Designing a minibinder against RaiA

A lone glutamate lies among the histidines, leucines and basic side chains of this site, a surface built mostly from β-strands. It belongs to the target, the bacterial ribosome-associated translation inhibitor RaiA.

Target sequence: MTMEANVLIHWKGLRNDEDVQIHLSDRCREIAEEFPETQLYELSIEASHRKIQCHGHVNGKQTRVAAHAQDLPTARQAADLVLDKLHRELRREHDKRIFSRRRRAQRDPSKRILQ

Starting design, a helical minibinder of 94 residues: SLERRKSFLRKRVRAYLKVAANGGANFEGWRESLSYSFSSQPFKSEEAYREFVSRFIEAAKRAAESEISSEAEFQRVFEETFEELWSLFRRLTA

Nothing was measured in a laboratory, and every structure and outcome here was computed. At the start, the binder's first two helices lay against the strands. On the first, Arg12 formed a salt bridge with that glutamate, the target's Glu42, and Tyr16 hydrogen-bonded to it. On the second, Ser33 and Tyr36 rested on the target's His57. Each candidate was made from the running best and compared with it.

Introduced into the starting design, S40D produced a large gain in predicted binding. In the loop after the second helix, the binder's Ser40 had rested against the target's Lys12. Aspartate kept that contact and added packing and a hydrogen bond with the target's His10. A short carboxylate plausibly suited a spot between a hydrogen-bond donor and a positive charge. This candidate became the running best.

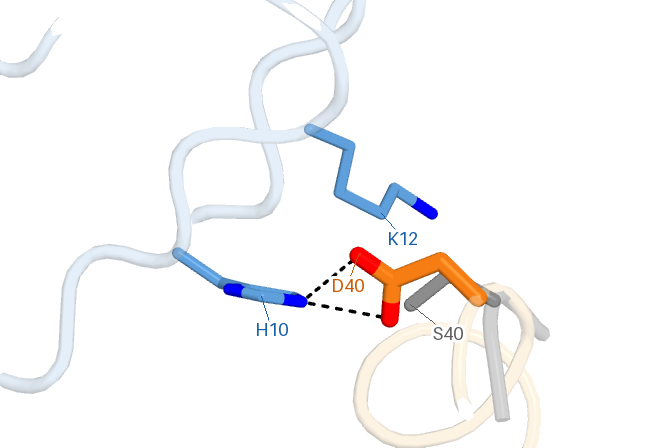
S40D beside the target's His10 and Lys12, with the old side chain gray, the new one orange and target residues blue. The close-ups each come from a single predicted structure, whose polar contacts are dashed; the text goes by what most predictions agree on, which may be fewer bonds.

For the Y36L/S39T/D40E/E71S variant, the interface was predicted to bind much worse. On the second helix, Leu36 still lay on the target's His55 and His57, but both it and Thr39 lost their predecessors' hydrogen bonds to the target's Lys12. The longer Glu40 no longer engaged His10, and Ser71 gave up a faint contact with the target's Met1. The lost polar contacts were a likely cause, though no single mutation could be blamed.

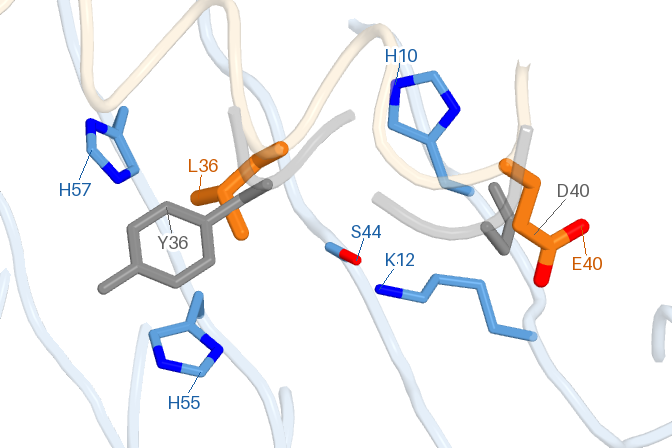
Y36L and D40E with the target's His10, Lys12, Ser44, His55 and His57.

When S33A was modeled, the complex was essentially unaffected. Alanine sat on the target's His57 as serine had, while hydrogen bonds elsewhere came and went. The hydroxyl appeared dispensable at this stage, and the running best kept serine.

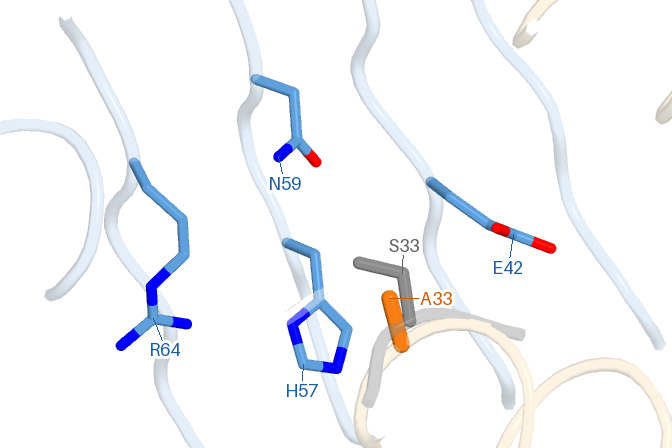
S33A with the target's Glu42, His57, Asn59 and Arg64.

Introduced into the running best, F8Y/D40E/F74M produced a large loss in predicted binding. The binder's Phe8 and Asp40 had both touched the target's His10, and Phe74, on the fourth helix, had touched its Met1. The variant could not be placed reliably, so its contacts were unknown. Glu40 had now appeared in two losses, but never alone.

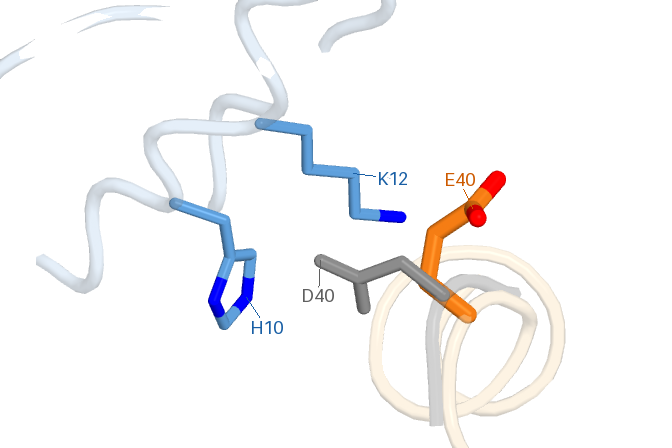
D40E with the target's His10 and Lys12.

For the Y16F/V19A/E32R variant, computed binding was far weaker, and the binding position was uncertain. The mutations removed the hydroxyl that bonded to the target's Glu42, shortened a side chain lying on its Gln39 and Leu40, and reversed the charge that paired with its Arg64. Any of these could have contributed.

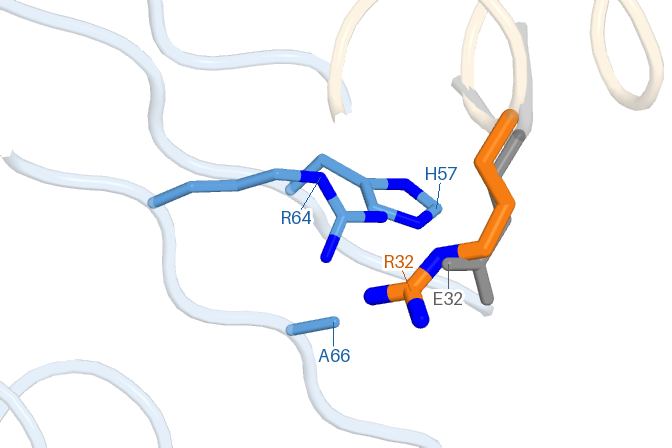
E32R, laid onto the earlier design's pose, with the target's His57, Arg64 and Ala66.

When R12K was modeled, the complex was destabilized. The binder's lysine kept the salt bridge to the target's Glu42 but packed on His10 in place of Leu8. Nearby, the binder's Asp40 lost its hold on His10, and Ser37 lost its hydrogen bond to Glu42. Conserving the charge was not enough, perhaps because the neighboring contacts were disturbed.

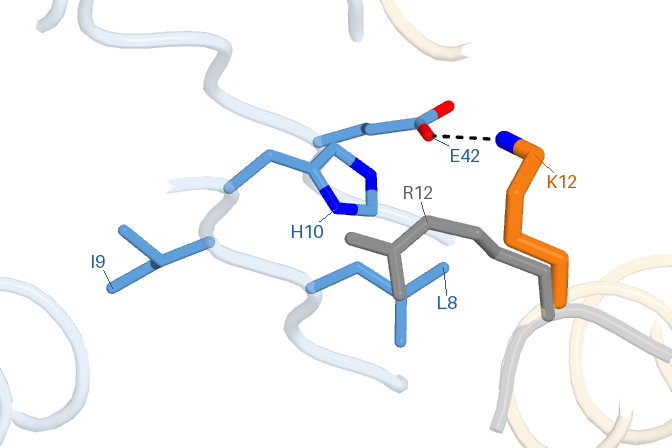
R12K with the target's Leu8, Ile9, His10 and Glu42.

Introduced into the running best, W30M/S39N/A60V produced a gain in predicted binding. On the second helix, Trp30 had only grazed the target's Asn59, whereas the flexible methionine packed against it and made a hydrogen bond involving the backbone. Asn39 preserved the bond to the target's Lys12, and Val60, on the third helix, stayed clear of the interface. The binder's Ser33 also gained a hydrogen bond to Glu42. The credit could not be divided, and all three mutations were carried forward.

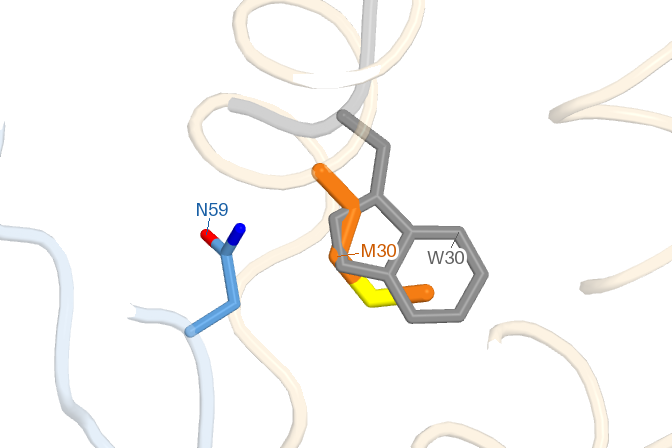
W30M with the target's Asn59.

For the F8E/K11Q/F38L/E67G variant, the interface was predicted to bind better. On the first helix, Glu8 gave up phenylalanine's contact with the target's His10, and Gln11, like the lysine before it, only brushed the target's Leu8. Binder positions 38 and 67 made no lasting contact before or after. The gain may have been indirect, since the binder's Arg12 left Leu8 and Glu42 to pack on and hydrogen-bond with His10, while Tyr16 settled against Glu42. This candidate became the running best.

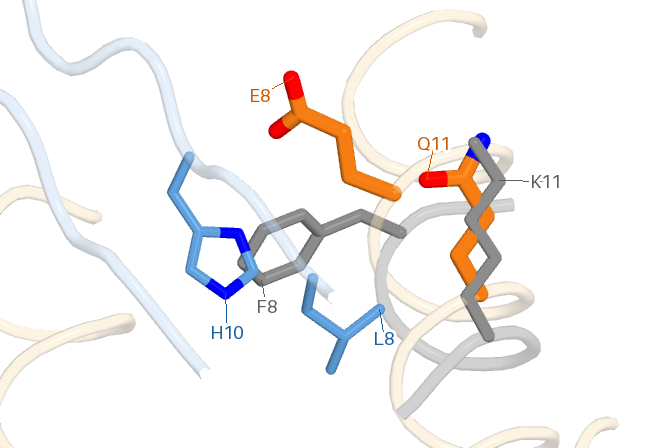
F8E and K11Q with the target's Leu8 and His10.

When G24E was modeled, the stability of the complex was about the same. In the loop between the first two helices, the binder's Gly24 made a backbone-to-backbone hydrogen bond with the target's Lys61. Such a bond needs no side chain, and glutamate kept it. Added packing on the target's Gln39 brought no clear benefit, so glycine stayed.

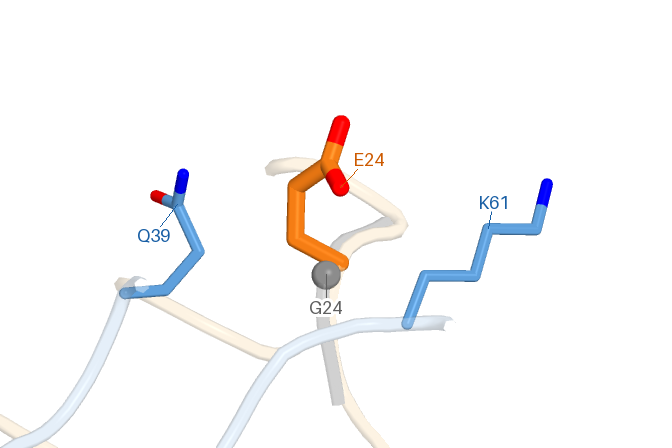
G24E with the target's Gln39 and Lys61.

Introduced into the running best, S33T produced a large loss in predicted binding. Serine had hydrogen-bonded to the target's Glu42 and rested on His57. Threonine packed on both but bonded to Asn59 instead. Meanwhile the binder's Gly24 lost its bond to the target's Lys61, and Asn26 lost its contacts with Asn59 and Arg64. Since alanine had been tolerated earlier, the likely trouble was a branched side chain crowding a tight spot and displacing the loop.

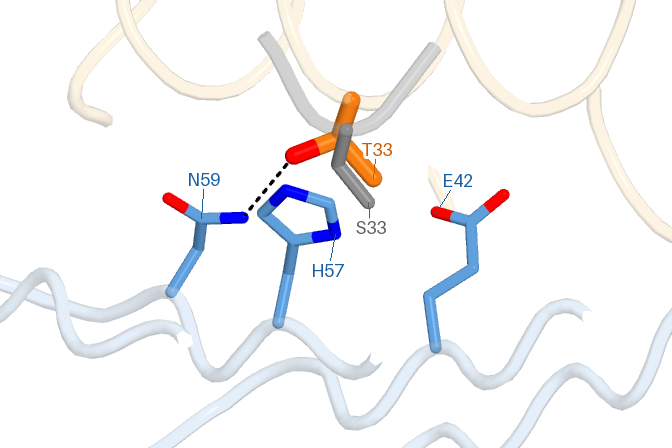
S33T with the target's Glu42, His57 and Asn59.

For the R12N/G24R/S33V variant, predicted binding was much worse, and no dependable arrangement of the complex emerged. The mutations shortened the side chain that reached the target's His10, put a positive charge beside its Lys61, and again placed a branched residue at binder position 33. The last echoed the threonine result, though valine was not tested alone.

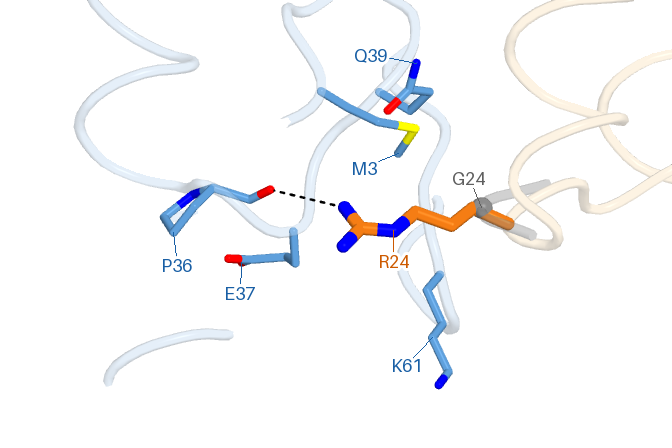
G24R with the target's Met3, Pro36, Glu37, Gln39 and Lys61.

When L34K was modeled, the complex was strongly destabilized. The binder's Leu34 had made only glancing contact with the target's Glu42, and lysine formed no salt bridge there. The binder's Arg12 turned back to Glu42, Tyr16 left the target's Leu8, and the loop's bond to Lys61 broke. So marginal a contact hardly explained the loss, and leucine may have been helping to hold the second helix in place.

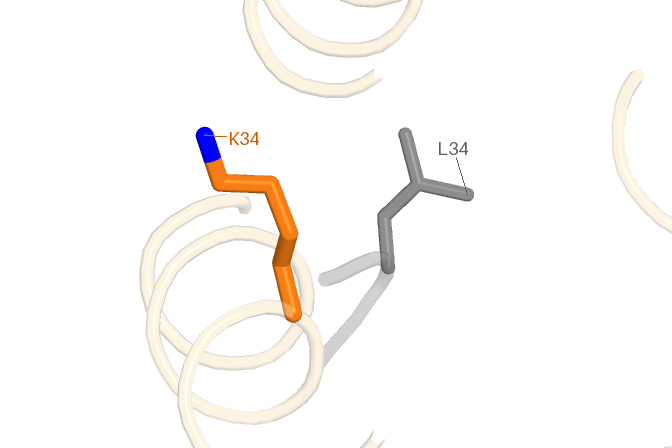
L34K, with the old binder laid onto the new pose and no target residue close enough to be drawn.

Introduced into the running best, R12Y/K18M/E32L/F74Y produced a large loss in computed binding. The binder's Tyr12 lay on the target's His10 without arginine's hydrogen bond, and Met18 remained peripheral. Leu32 could not replace glutamate's salt bridge to the target's Arg64, and Tyr74 lost touch with Met1. The binder's loop also lost its bonds to Lys61 and Asn59, so the damage was spread across the interface.

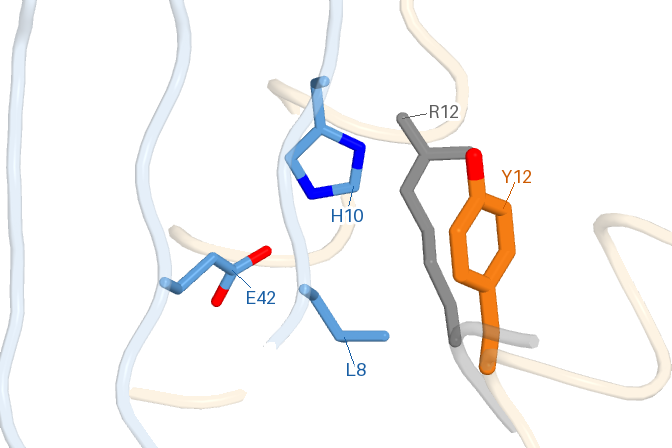
R12Y with the target's Leu8, His10 and Glu42.

For the R4Q/A21D/N26Y/E28Q variant, the interface was predicted to bind worse. Near the start of the first helix, Gln4 lacked arginine's hydrogen bond to the backbone of the target's Trp11. In the loop, Tyr26 still packed on the target's Arg64, but the bonds to Asn59 and Lys61 disappeared. Binder positions 21 and 28 had made only faint contacts. Weaker anchoring in these two regions may have accounted for the loss.

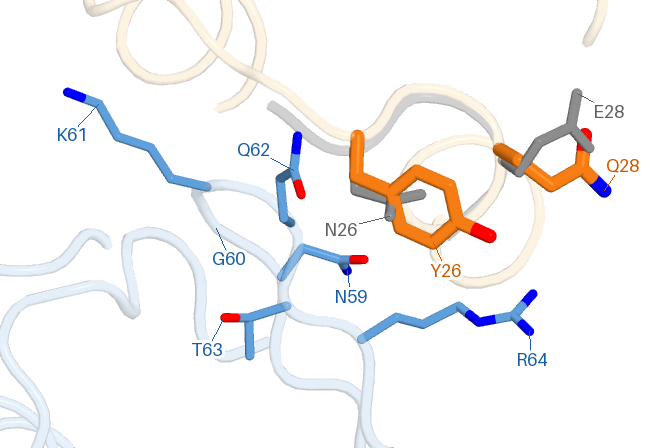
N26Y and E28Q with the target's Asn59, Gly60, Lys61, Gln62, Thr63 and Arg64.

When D40S was modeled, the complex was essentially unaffected, although this reversed the earlier large gain. By now the binder's Asp40 only packed on the target's Lys12, which serine still brushed. With the binder's Arg12 supplying the hydrogen bond to His10, aspartate had probably become redundant, a sign that a residue's value depends on its surroundings. The running best retained Asp40.

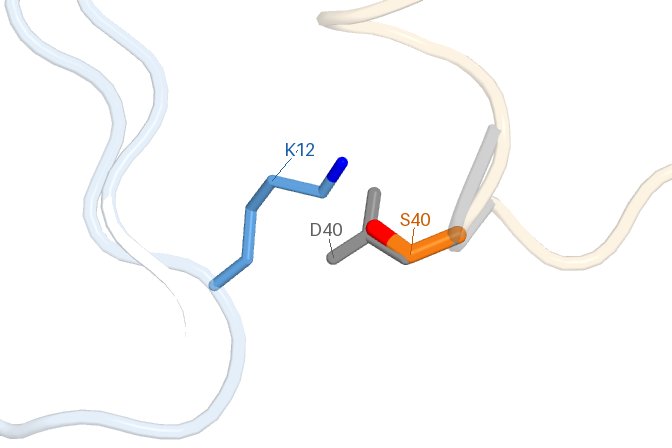
D40S with the target's Lys12.

Introduced into the running best, A15L/A21F/S33N produced a large loss in predicted binding. On the first helix, Ala15 had touched the target's Leu8, and leucine extended this to Asn6 and Leu40. The binder's Phe21 made no lasting contact, while Asn33 kept the bond to Glu42 and pressed against it. Yet the binder's Arg12 left His10 and Tyr16 left Leu8. The added bulk may have displaced better contacts than it supplied.

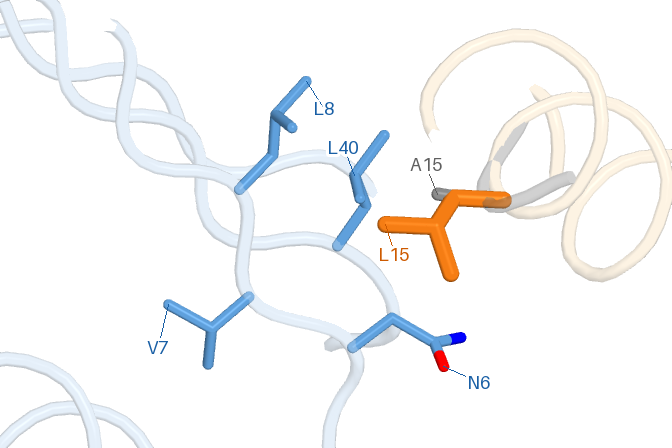
A15L with the target's Asn6, Val7, Leu8 and Leu40.

For the Y16W variant, modeled binding was much weaker. The binder's tyrosine had laid its ring on the target's Leu8, Leu40 and Glu42 while hydrogen-bonding to the glutamate. Tryptophan kept only Leu40 and reached toward Asn59, and the loop's bonds to Lys61 and Asn59 were lost. Tyrosine's size and hydroxyl together seemed to suit this meeting of hydrophobic and charged surface.

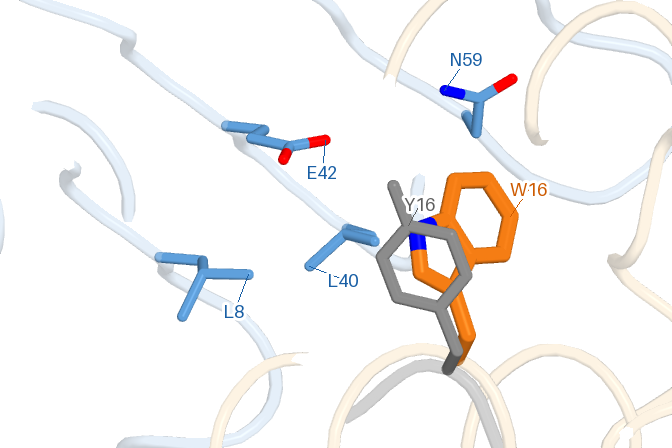
Y16W with the target's Leu8, Leu40, Glu42 and Asn59.

When R12M/E28K/I68L was modeled, the complex was about as stable as before. The binder's Met12 packed on the target's Leu8 and His10, and Ser37 took over the hydrogen bond to His10. Lys28 brought a like charge close to the target's Arg64, and Leu68 lost a faint contact with Met1. Opposing effects may have canceled, but a positive charge at binder position 12 appeared not to be essential. None of the mutations was kept.

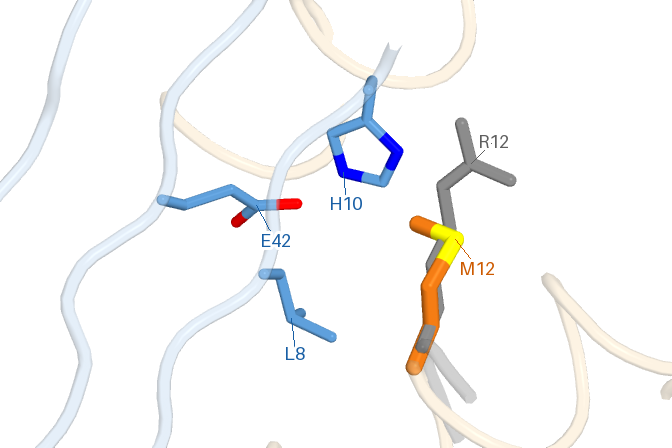
R12M with the target's Leu8, His10 and Glu42.

Introduced into the running best, K18M produced no net change in predicted binding. On the first helix, lysine had skimmed the target's Met1 and Asn6, and methionine packed more closely on Asn6. This edge contact seemed to matter little, and lysine stayed.

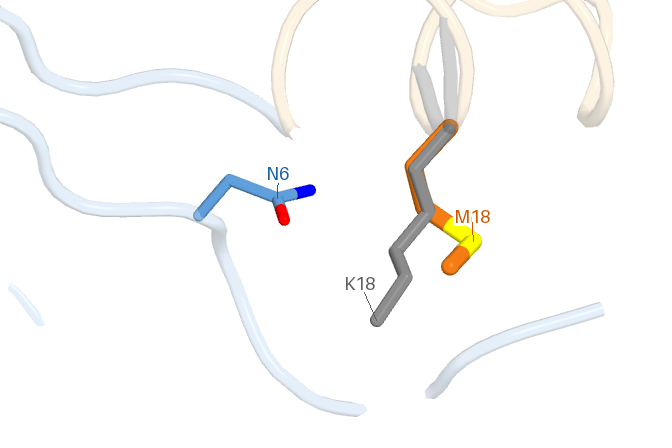
K18M with the target's Asn6.

The best design overall therefore combined S40D, W30M/S39N/A60V and F8E/K11Q/F38L/E67G. It was predicted to bind far better than the starting design, with a confidently modeled interface.

Final sequence: SLERRKSELRQRVRAYLKVAANGGANFEGMRESLSYSLNDQPFKSEEAYREFVSRFIEAVKRAAESGISSEAEFQRVFEETFEELWSLFRRLTA

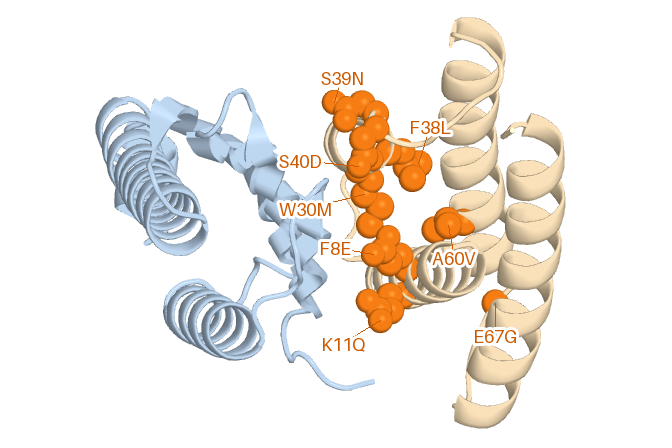
The whole final complex, with the target pale blue, the binder pale orange and side chains that differ from the start as orange spheres.

At the center of this site, the predictions favored tyrosine at binder position 16, covering the target's Leu8 and Leu40 and bonding to Glu42, and a small, unbranched serine or alanine at position 33 against His57. They also favored a hydrogen-bond partner for the target's His10, supplied first by Asp40 and later by Arg12. The best design further used Glu32 against the target's Arg64, Tyr36 on His55 and His57, Asn39 against Lys12, and Arg4 against the backbone of Trp11, although none of these was tested alone. Its loop bond from Gly24 to the target's Lys61 seemed worth preserving, since several weaker candidates had lost it.

The predictions argued against tryptophan at binder position 16, branching at 33, and lysine at 12 or 34. With less certainty, they disfavored glutamate at 40, extra bulk at 15 and removal of the negative charge at 32. Extra packing from positions 18 and 24 added nothing clear. Overall, they favored side chains that fitted closely against the strands and left the surrounding hydrogen bonds in place.